Engineer: The site on this B3/B4 tRNA-binding domain-containing protein, from the Terrabacteria group, is a mostly helical surface where greasy side chains lie among charged and polar ones. How does an 85-residue minibinder cover the first kind while accommodating the second?

The target sequence is: MNISINQSLFTMNDQFKIGLIHYNKIVVAESPQMIKGRTQLYQEHLFLDLQDSPLTERPGIQEWRKLWKFFGADPNRYRHSAESLMRRIAKQNYLTPFHSAVDLNNFFSLQYEIPIGIYDIATIQDPIEIALGDENTGYDGLNGRYNALTNILYSKDKLGAFGSPFVDSSRTAVTEKTTDALQIFYLRPSLSVDDCEQLLATAGKMFTQVNGGDFKVSLLSFHNQSTTY

The starting binder is: SKEQEEFMKEYKKLAEEVKEYKKDRIKKAKSEKDAREAADQLGTVLYLSGFIADVYETIPPGELDMDELEFMYDEFKKLFKYYMK

Here is the predicted structure of the unmutated complex.
């Protein structure tokens, strides 16, 4: 499996980074009570935080909104998934458990305040590229709608677009039959390489403690623009 | 440990105080909206109290350390303080 970043993204921001975790031999099932409880507690924590401080004043949210404007997208119209989750939490419209892969993915996204996608590798065909969408880019999303991705960061395979920090496609969704998954972290450019690597290692370790299997981390950046799994 | 046991005793007292406060707020609510808010908060207190107790009694070695447990209790106490407003 070959994964790369389109070089034009580095021309726009040379601090651009993508975190990748490849999981193998995982078992996806109902989330254990430990994950459900931690996620519930963290959502209550965020709710309290957001009563006193506007979401848009959070440095990570501001950084991503600036990046989307720089790409030519309207961040008020195309919110990344972490911001969307936090806006729901501010209204106490909390996430409910789905399964142990998605629930952990959402927990990390809330904890790190970054968009994270997780995808069933069996539904993906080489090569994978992370790029900026054009006028012909889009897919049917998990939100039940066709989503145009013009000027939106996204992931594509040989079959076409399959994920973005905005909304994921239905084609690549993780299910309880999934044994191999790709996790894509849309890291903030301001995070250091060392912080990104530690974040990815911690997330991979926690994910496999719950779901079993093994994980391999890669960080894509200006100096390391592709990886092979 | 001895510190964990004392912390849990203090925590159980606080949780009971919040539960009784919310039950009283439900009885005295003057609108359906206020009653639902108090009931939701009571449900959250009951759920999280059970979760913390389960974590304390059933942690497998290596899945949750004592620093994480203390963090969870601190956040739960912040939430309870907010509910007692």
């Amino acid at each position: 499996m070959n994964i790369s970043i389109n070089q034009s993204l580095f021309t726009m921001n040379d601090q651009f980074k993508i975190g990748l975790i490849h999981y193998n031999k995982i078992v996806v099932a109902e989330s254990p009570q430990m994950i459900k409880g931690r996620t519930q507690l963290y959502q209550e924590h965020l709710f309290l935080d957001l009563q006193d401080s506007p979401l848009t004043e959070r440095p990570g949210i501001q950084e991503w909104r600036k990046l989307w404007k720089f790409f030519g997208a309207d961040p008020n119209r195309y919110r990344h998934s972490a911001e969307s989750l936090m806006r729901r939490i501010a209204k106490q419209n909390y996430l409910t458990p789905f399964h142990s892969a998605v629930d952990l993915n959402n927990f990390f996204s809330l904890q790190y305040e970054i968009p994270i996608g997780i995808y069933d590798i069996a539904t993906i065909q080489d090569p994978i590229e992370i790029a900026l969408g054009d006028e012909n880019t889009g897919y049917d999303g998990l939100n039940g709608r066709y989503n145009a991705l013009t000027n939106i960061l996204y992931s594509k395979d040989k079959l076409g677009a399959f994920g973005s920090p905005f909304v994921d496609s239905s084609r690549t969704a993780v299910t309880e039959k999934t044994t191999d998954a790709l996790q894509i972290f849309y890291l903030r450019p301001s995070l250091s390489v060392d912080d990104c690597e530690q974040l990815l290692a911690t997330a991979g370790k926690m994910f496999t403690q719950v779901n079993g299997g093994d994980f391999k981390v890669s960080l894509l950046s200006f100096h390391n623009q592709s990886t092979t799994y | 440990s001895k510190e964990q046991e004392e912390f849990m005793k203090e925590y159980k007292k606080l949780a009971e105080e919040v539960k009784e406060y919310k039950k009283d707020r439900i009885k005295k609510a003057k609108s359906e909206k206020d009653a639902r808010e108090a009931a939701d908060q009571l449900g959250t207190v009951l759920y999280l109290s059970g979760f913390i107790a389960d974590v304390y009694e059933t942690i497998p070695p290596g899945e949750l350390d004592m620093d994480e447990l203390e963090f969870m209790y601190d956040e739960f106490k912040k939430l309870f303080k907010y509910y007692m407003k």

Analyst: It uses two helices. Helix 2 lies along the target from Gln33 to Glu44, and helix 3 runs from a salt bridge with target Arg38 to target Phe47 and Leu48. All structures and outcomes here are computed predictions, not measurements.

Engineer: Are T44N, E68Y and L79W together likely to strengthen binding?

Analyst: No, they probably weaken it greatly. At the start, binder Thr44 rests against target Glu44, binder Glu68 pairs with target Arg38, and binder Leu79 meets target Glu44 and Leu48. The variant has no reliable pose. Lost charge or added bulk could be responsible, but the effects cannot be separated.

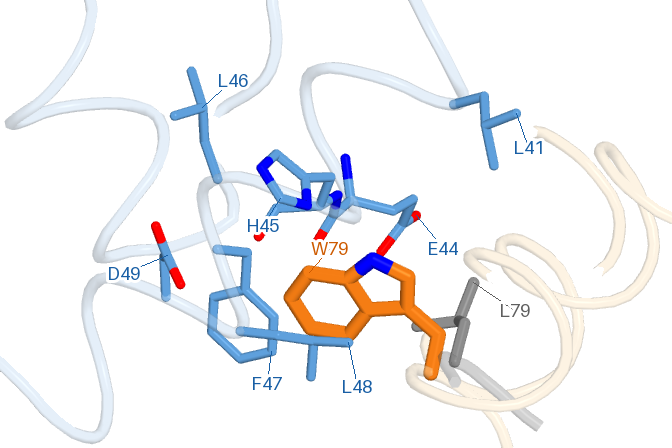
L79W is laid onto the starting pose near target Glu44 and Leu48, with the old side chain gray, the new one orange and target residues blue. The close-ups each come from a single predicted structure, whose polar contacts are dashed; a bond that most other predictions lack is treated as absent in the text.

Engineer: Would L79N alone hurt the binder's grip?

Analyst: Yes, it is predicted to weaken binding, and the binder's placement becomes uncertain. Polar asparagine is probably a poor substitute for leucine against target Leu48 and the carbon stem of Glu44.

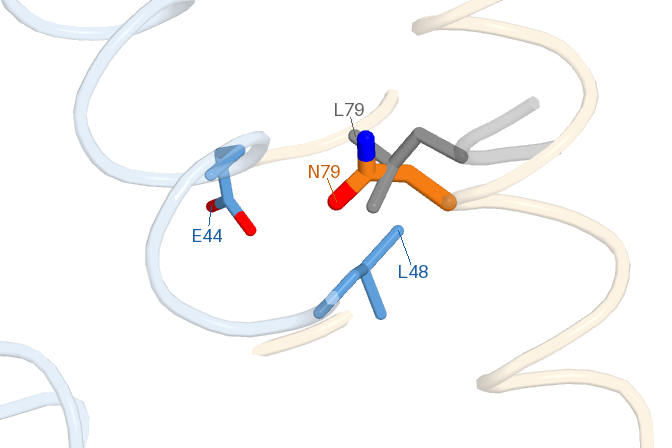
L79N is shown beside target Glu44 and Leu48.

Engineer: Is the K78Y variant a stronger binder than the starting design?

Analyst: No, it is predicted to be far weaker. Binder Lys78, on helix 3, only grazes target Leu48, and the variant cannot be placed with confidence. That marginal contact does not explain so large a loss.

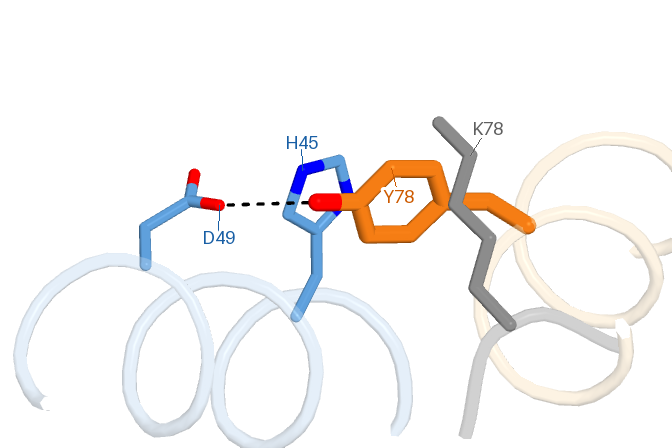
K78Y is shown with target His45 and Asp49.

Engineer: Is the E75T variant worse at binding than the starting design?

Analyst: No, it is predicted to be far better, and it becomes the best design so far. Binder Glu75, on helix 3, lies against target His45 and hydrogen-bonds to it. Threonine gives up that bond but touches target Leu41, Glu44 and His45, while binder Leu48 loses target Gln40. A short, neutral side chain with a methyl group plausibly suits this partly greasy spot, and it removes a negative charge near target Glu44.

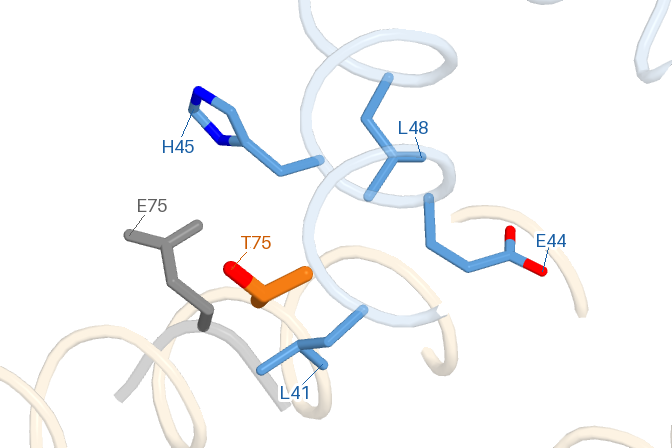
E75T is shown among target Leu41, Glu44, His45 and Leu48.

Engineer: With Thr75 kept, is F51L likely to strengthen binding?

Analyst: Yes, likely, and it is carried forward. On helix 2, binder Phe51 covers target Met34, Gly37 and Arg38, whereas leucine meets Gly37 and Leu41. Elsewhere, binder Leu48 gains target Glu44, and binder Tyr83 forms a hydrogen bond to target Gln92. The benefit may come from how the whole interface settles as much as from the leucine.

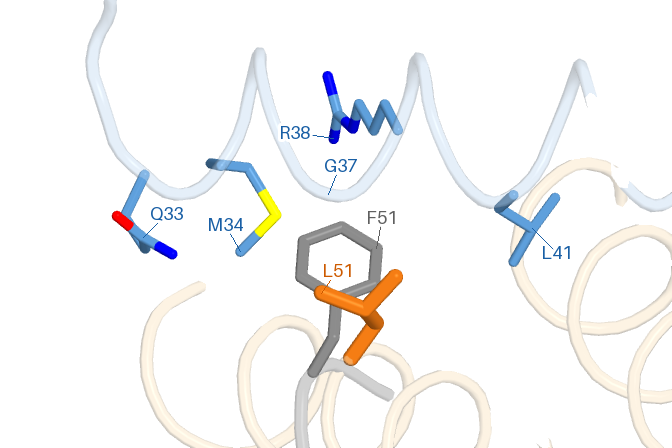
F51L is shown with target Met34, Gly37, Arg38 and Leu41.

Engineer: Would L48W in the binder hurt its grip?

Analyst: Yes, predicted binding falls sharply. Binder Leu48 sits against target Leu41 and Glu44, and with tryptophan no dependable pose emerges. The double ring is probably too large for the space between the helices.

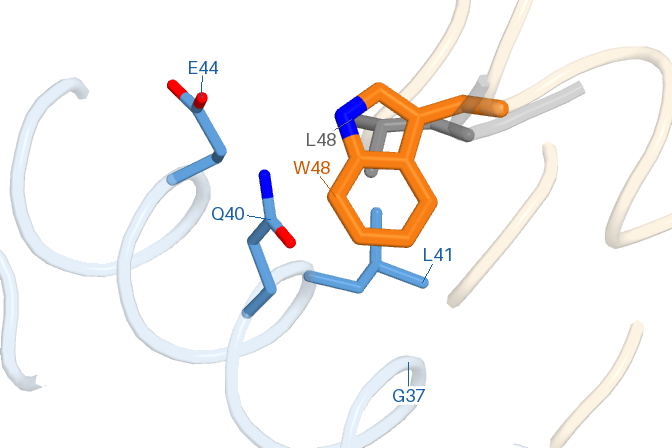
Binder L48W is shown facing target Gly37, Gln40, Leu41 and Glu44.

Engineer: Is the Y83F variant a stronger binder than the best design so far?

Analyst: No, it is modelled as much weaker, with an uncertain pose. Phenylalanine keeps the ring but lacks the hydroxyl through which binder Tyr83 can bond to Gln92, in a target loop. That suggests this polar link helps secure the end of helix 3.

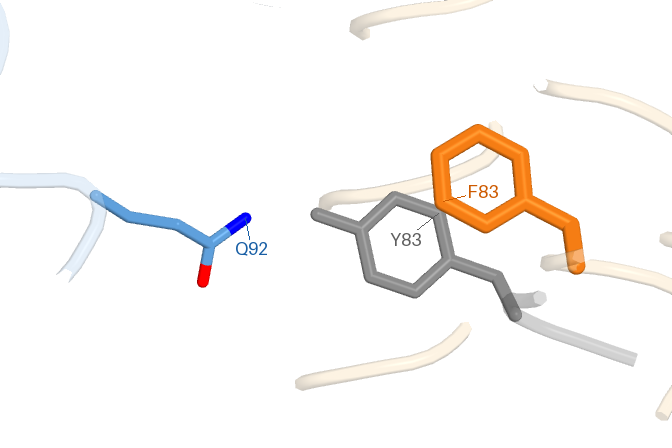
Y83F is shown beside target Gln92.

Engineer: Is the variant with E68Y, F71Y and M72L worse at binding?

Analyst: Yes, far worse in the prediction, which finds no trustworthy arrangement. Binder Glu68 loses the charge that pairs with target Arg38. Binder Phe71, which covers target Leu41, Tyr42 and His45, gains a hydroxyl, and binder Met72, against target Leu41, becomes branched. Any of these could disturb helix 3.

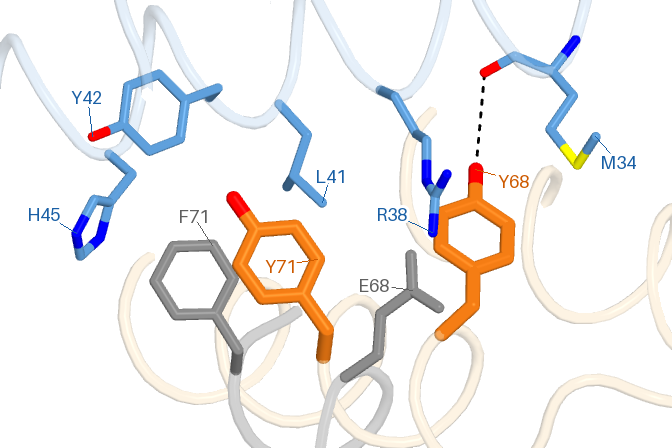
F71Y and E68Y are shown with target Arg38, Leu41, Tyr42 and His45.

Engineer: Are E68D, L79M and Y82W likely to strengthen binding?

Analyst: No, they probably weaken it greatly. Binder Asp68 keeps the salt bridge, but Met79 loses target Glu44 and only brushes target Leu48. Binder Trp82 keeps target Leu48 while trading Phe47 for Gln51. The binder shifts, and helix 2 gains some contacts and loses others, including that of binder Leu48 with target Leu41. Keeping the charge pair is evidently not enough.

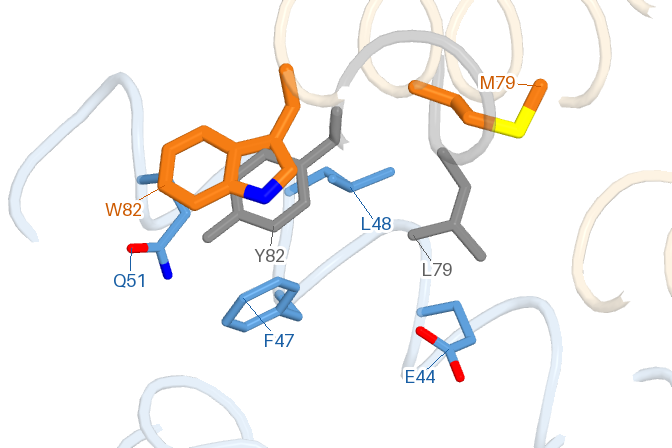
Y82W and L79M are shown with target Glu44, Phe47, Leu48 and Gln51.

Engineer: Would E68P hurt the binder's grip?

Analyst: Yes, it is expected to weaken binding severely, leaving no convincing pose. Proline cannot form the salt bridge to target Arg38, and it lacks the backbone NH that helices use for hydrogen bonding. Either lost charge or a distorted helix 3 could be the cause.

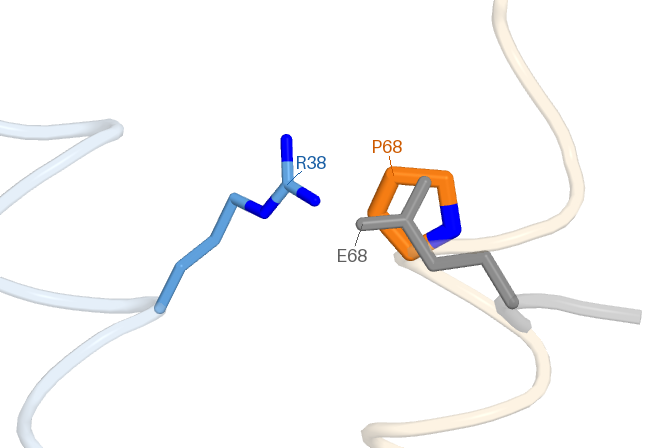
E68P is shown next to target Arg38.

Engineer: Is the variant with Q41R, F71R and T75E stronger than the best design so far?

Analyst: No, it is predicted to be far weaker. Binder position 41 makes no lasting target contact either way. Binder Arg71 gives up the ring's packing and puts a positive charge near target Arg38, which probably repels it. The pose shifts, and although binder Glu75 forms a salt bridge with that arginine and touches target Leu41, Tyr42 and His45, this does not rescue the combination.

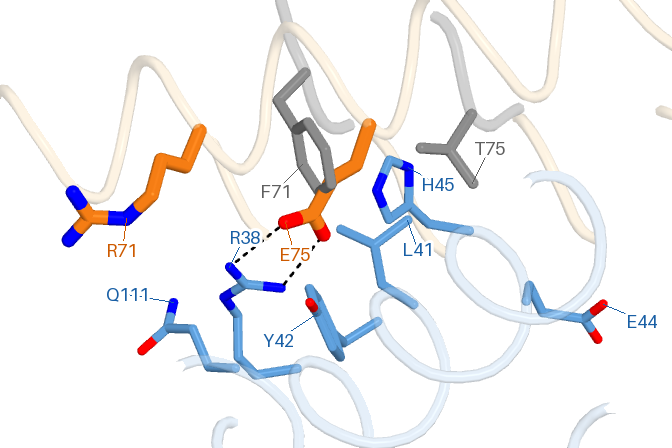
T75E and F71R are shown with target Arg38, Leu41, Tyr42 and His45.

Engineer: Is the variant with L51F, D54F and F76V worse at binding?

Analyst: No, it is predicted to be better, and all three substitutions are kept. Binder Phe51 returns to target Met34, Gly37 and Arg38. Where binder Asp54 only skims target Met34, Phe54 lies against both Gln33 and Met34. Binder Val76 just reaches target Leu41, whereas Phe76 has no stable contact.

Binder Tyr47 also regains its hydrogen bond to target Gln33 while leaving Gly37, and binder Leu48 and Thr58 pick up target Gln40 and Met34, respectively. Better coverage of the greasy methionine is a plausible reason, but no single substitution can take the credit, especially as leucine does better at position 51 when changed alone.

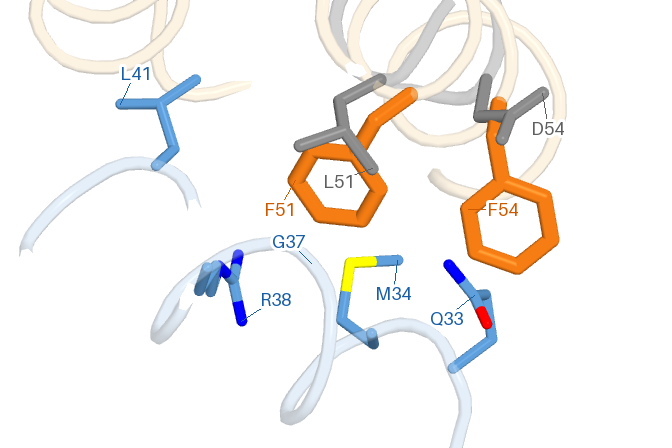
L51F and D54F are shown with target Gln33, Met34, Gly37 and Arg38.

Engineer: Is F54Y likely to strengthen binding?

Analyst: No, it is probably neutral, so binder Phe54 stays. Tyrosine meets the same target residues, Gln33 and Met34, which suggests that the ring does the work and the hydroxyl is merely tolerated.

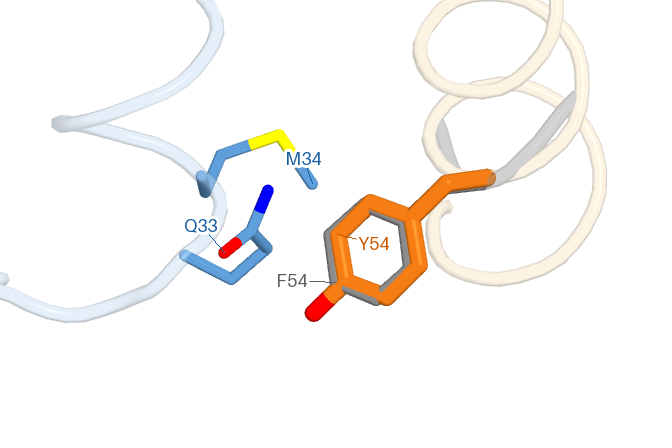
F54Y is shown beside target Gln33 and Met34.

Engineer: Would F54E, T75M and L79G together hurt the grip?

Analyst: Yes, computed binding drops steeply, and the pose is unresolved. A charge replaces the binder's ring at target Met34, a longer chain replaces its threonine at target Leu41 and His45, and glycine removes its side chain at target Glu44 and Leu48. Glycine may also loosen the helix, but each substitution's share is unknown.

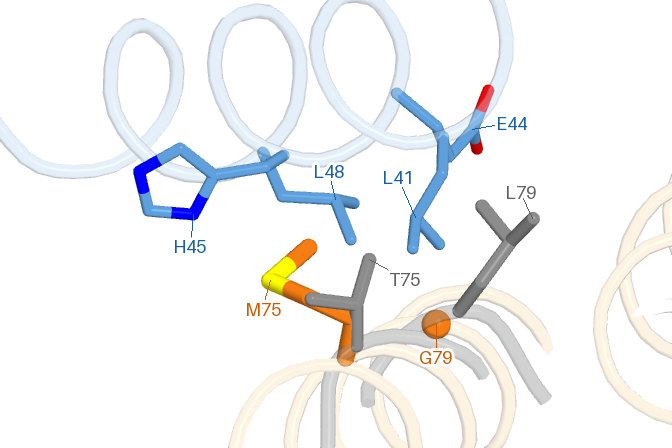
T75M and L79G are shown with target Leu41, Glu44, His45 and Leu48.

Engineer: Does K78Y, made on the best design so far, give a stronger binder?

Analyst: No, it is predicted to be about equivalent, so binder Lys78 stays. Tyrosine turns a glancing contact with target Leu48 into real packing, without apparent benefit. Since the same substitution is very damaging in the starting design, its effect seems to depend on the rest of the interface.

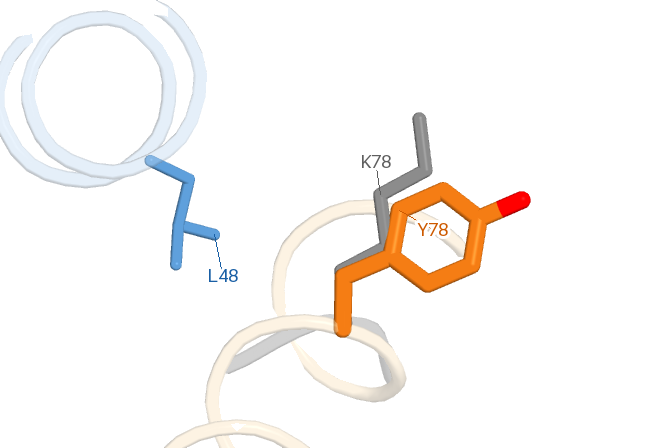
K78Y is shown beside target Leu48.

Engineer: Which design comes out best overall?

Analyst: The one carrying D54F, E75T and F76V, with position 51 back at phenylalanine. It is predicted to bind far better than the start, with a confidently modelled interface.

Its sequence is: SKEQEEFMKEYKKLAEEVKEYKKDRIKKAKSEKDAREAADQLGTVLYLSGFIAFVYETIPPGELDMDELEFMYDTVKKLFKYYMK

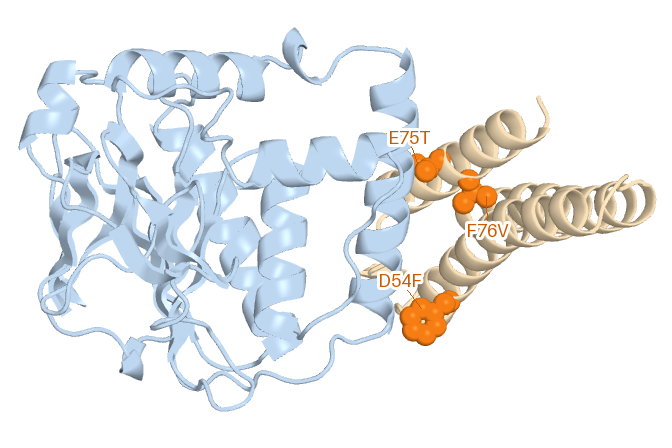
The final complex is shown with the target pale blue, the binder pale orange and the side chains that differ from the start as orange spheres.

Engineer: What does this target want from a binder?

Analyst: The predictions favor closely fitted nonpolar packing, supported by a few polar links. Around target Leu41, Glu44, His45 and Leu48, they favor a small, neutral threonine at binder position 75 and leucines at 48 and 79. Binder Phe71, Met72 and Tyr82 extend that surface, though they are only changed in combinations. Around target Met34 and Gly37, they favor a hydrophobic residue at binder position 51 and, less certainly, an aromatic ring at 54. The polar links join binder Glu68 to target Arg38, binder Tyr83 to target Gln92, and binder Tyr47, which is never varied, to target Gln33.

In the binder, the predictions argue against tryptophan at 48, proline at 68, glutamate at 75, asparagine at 79, loss of the hydroxyl at 83 and, more tentatively, a positive charge beside target Arg38.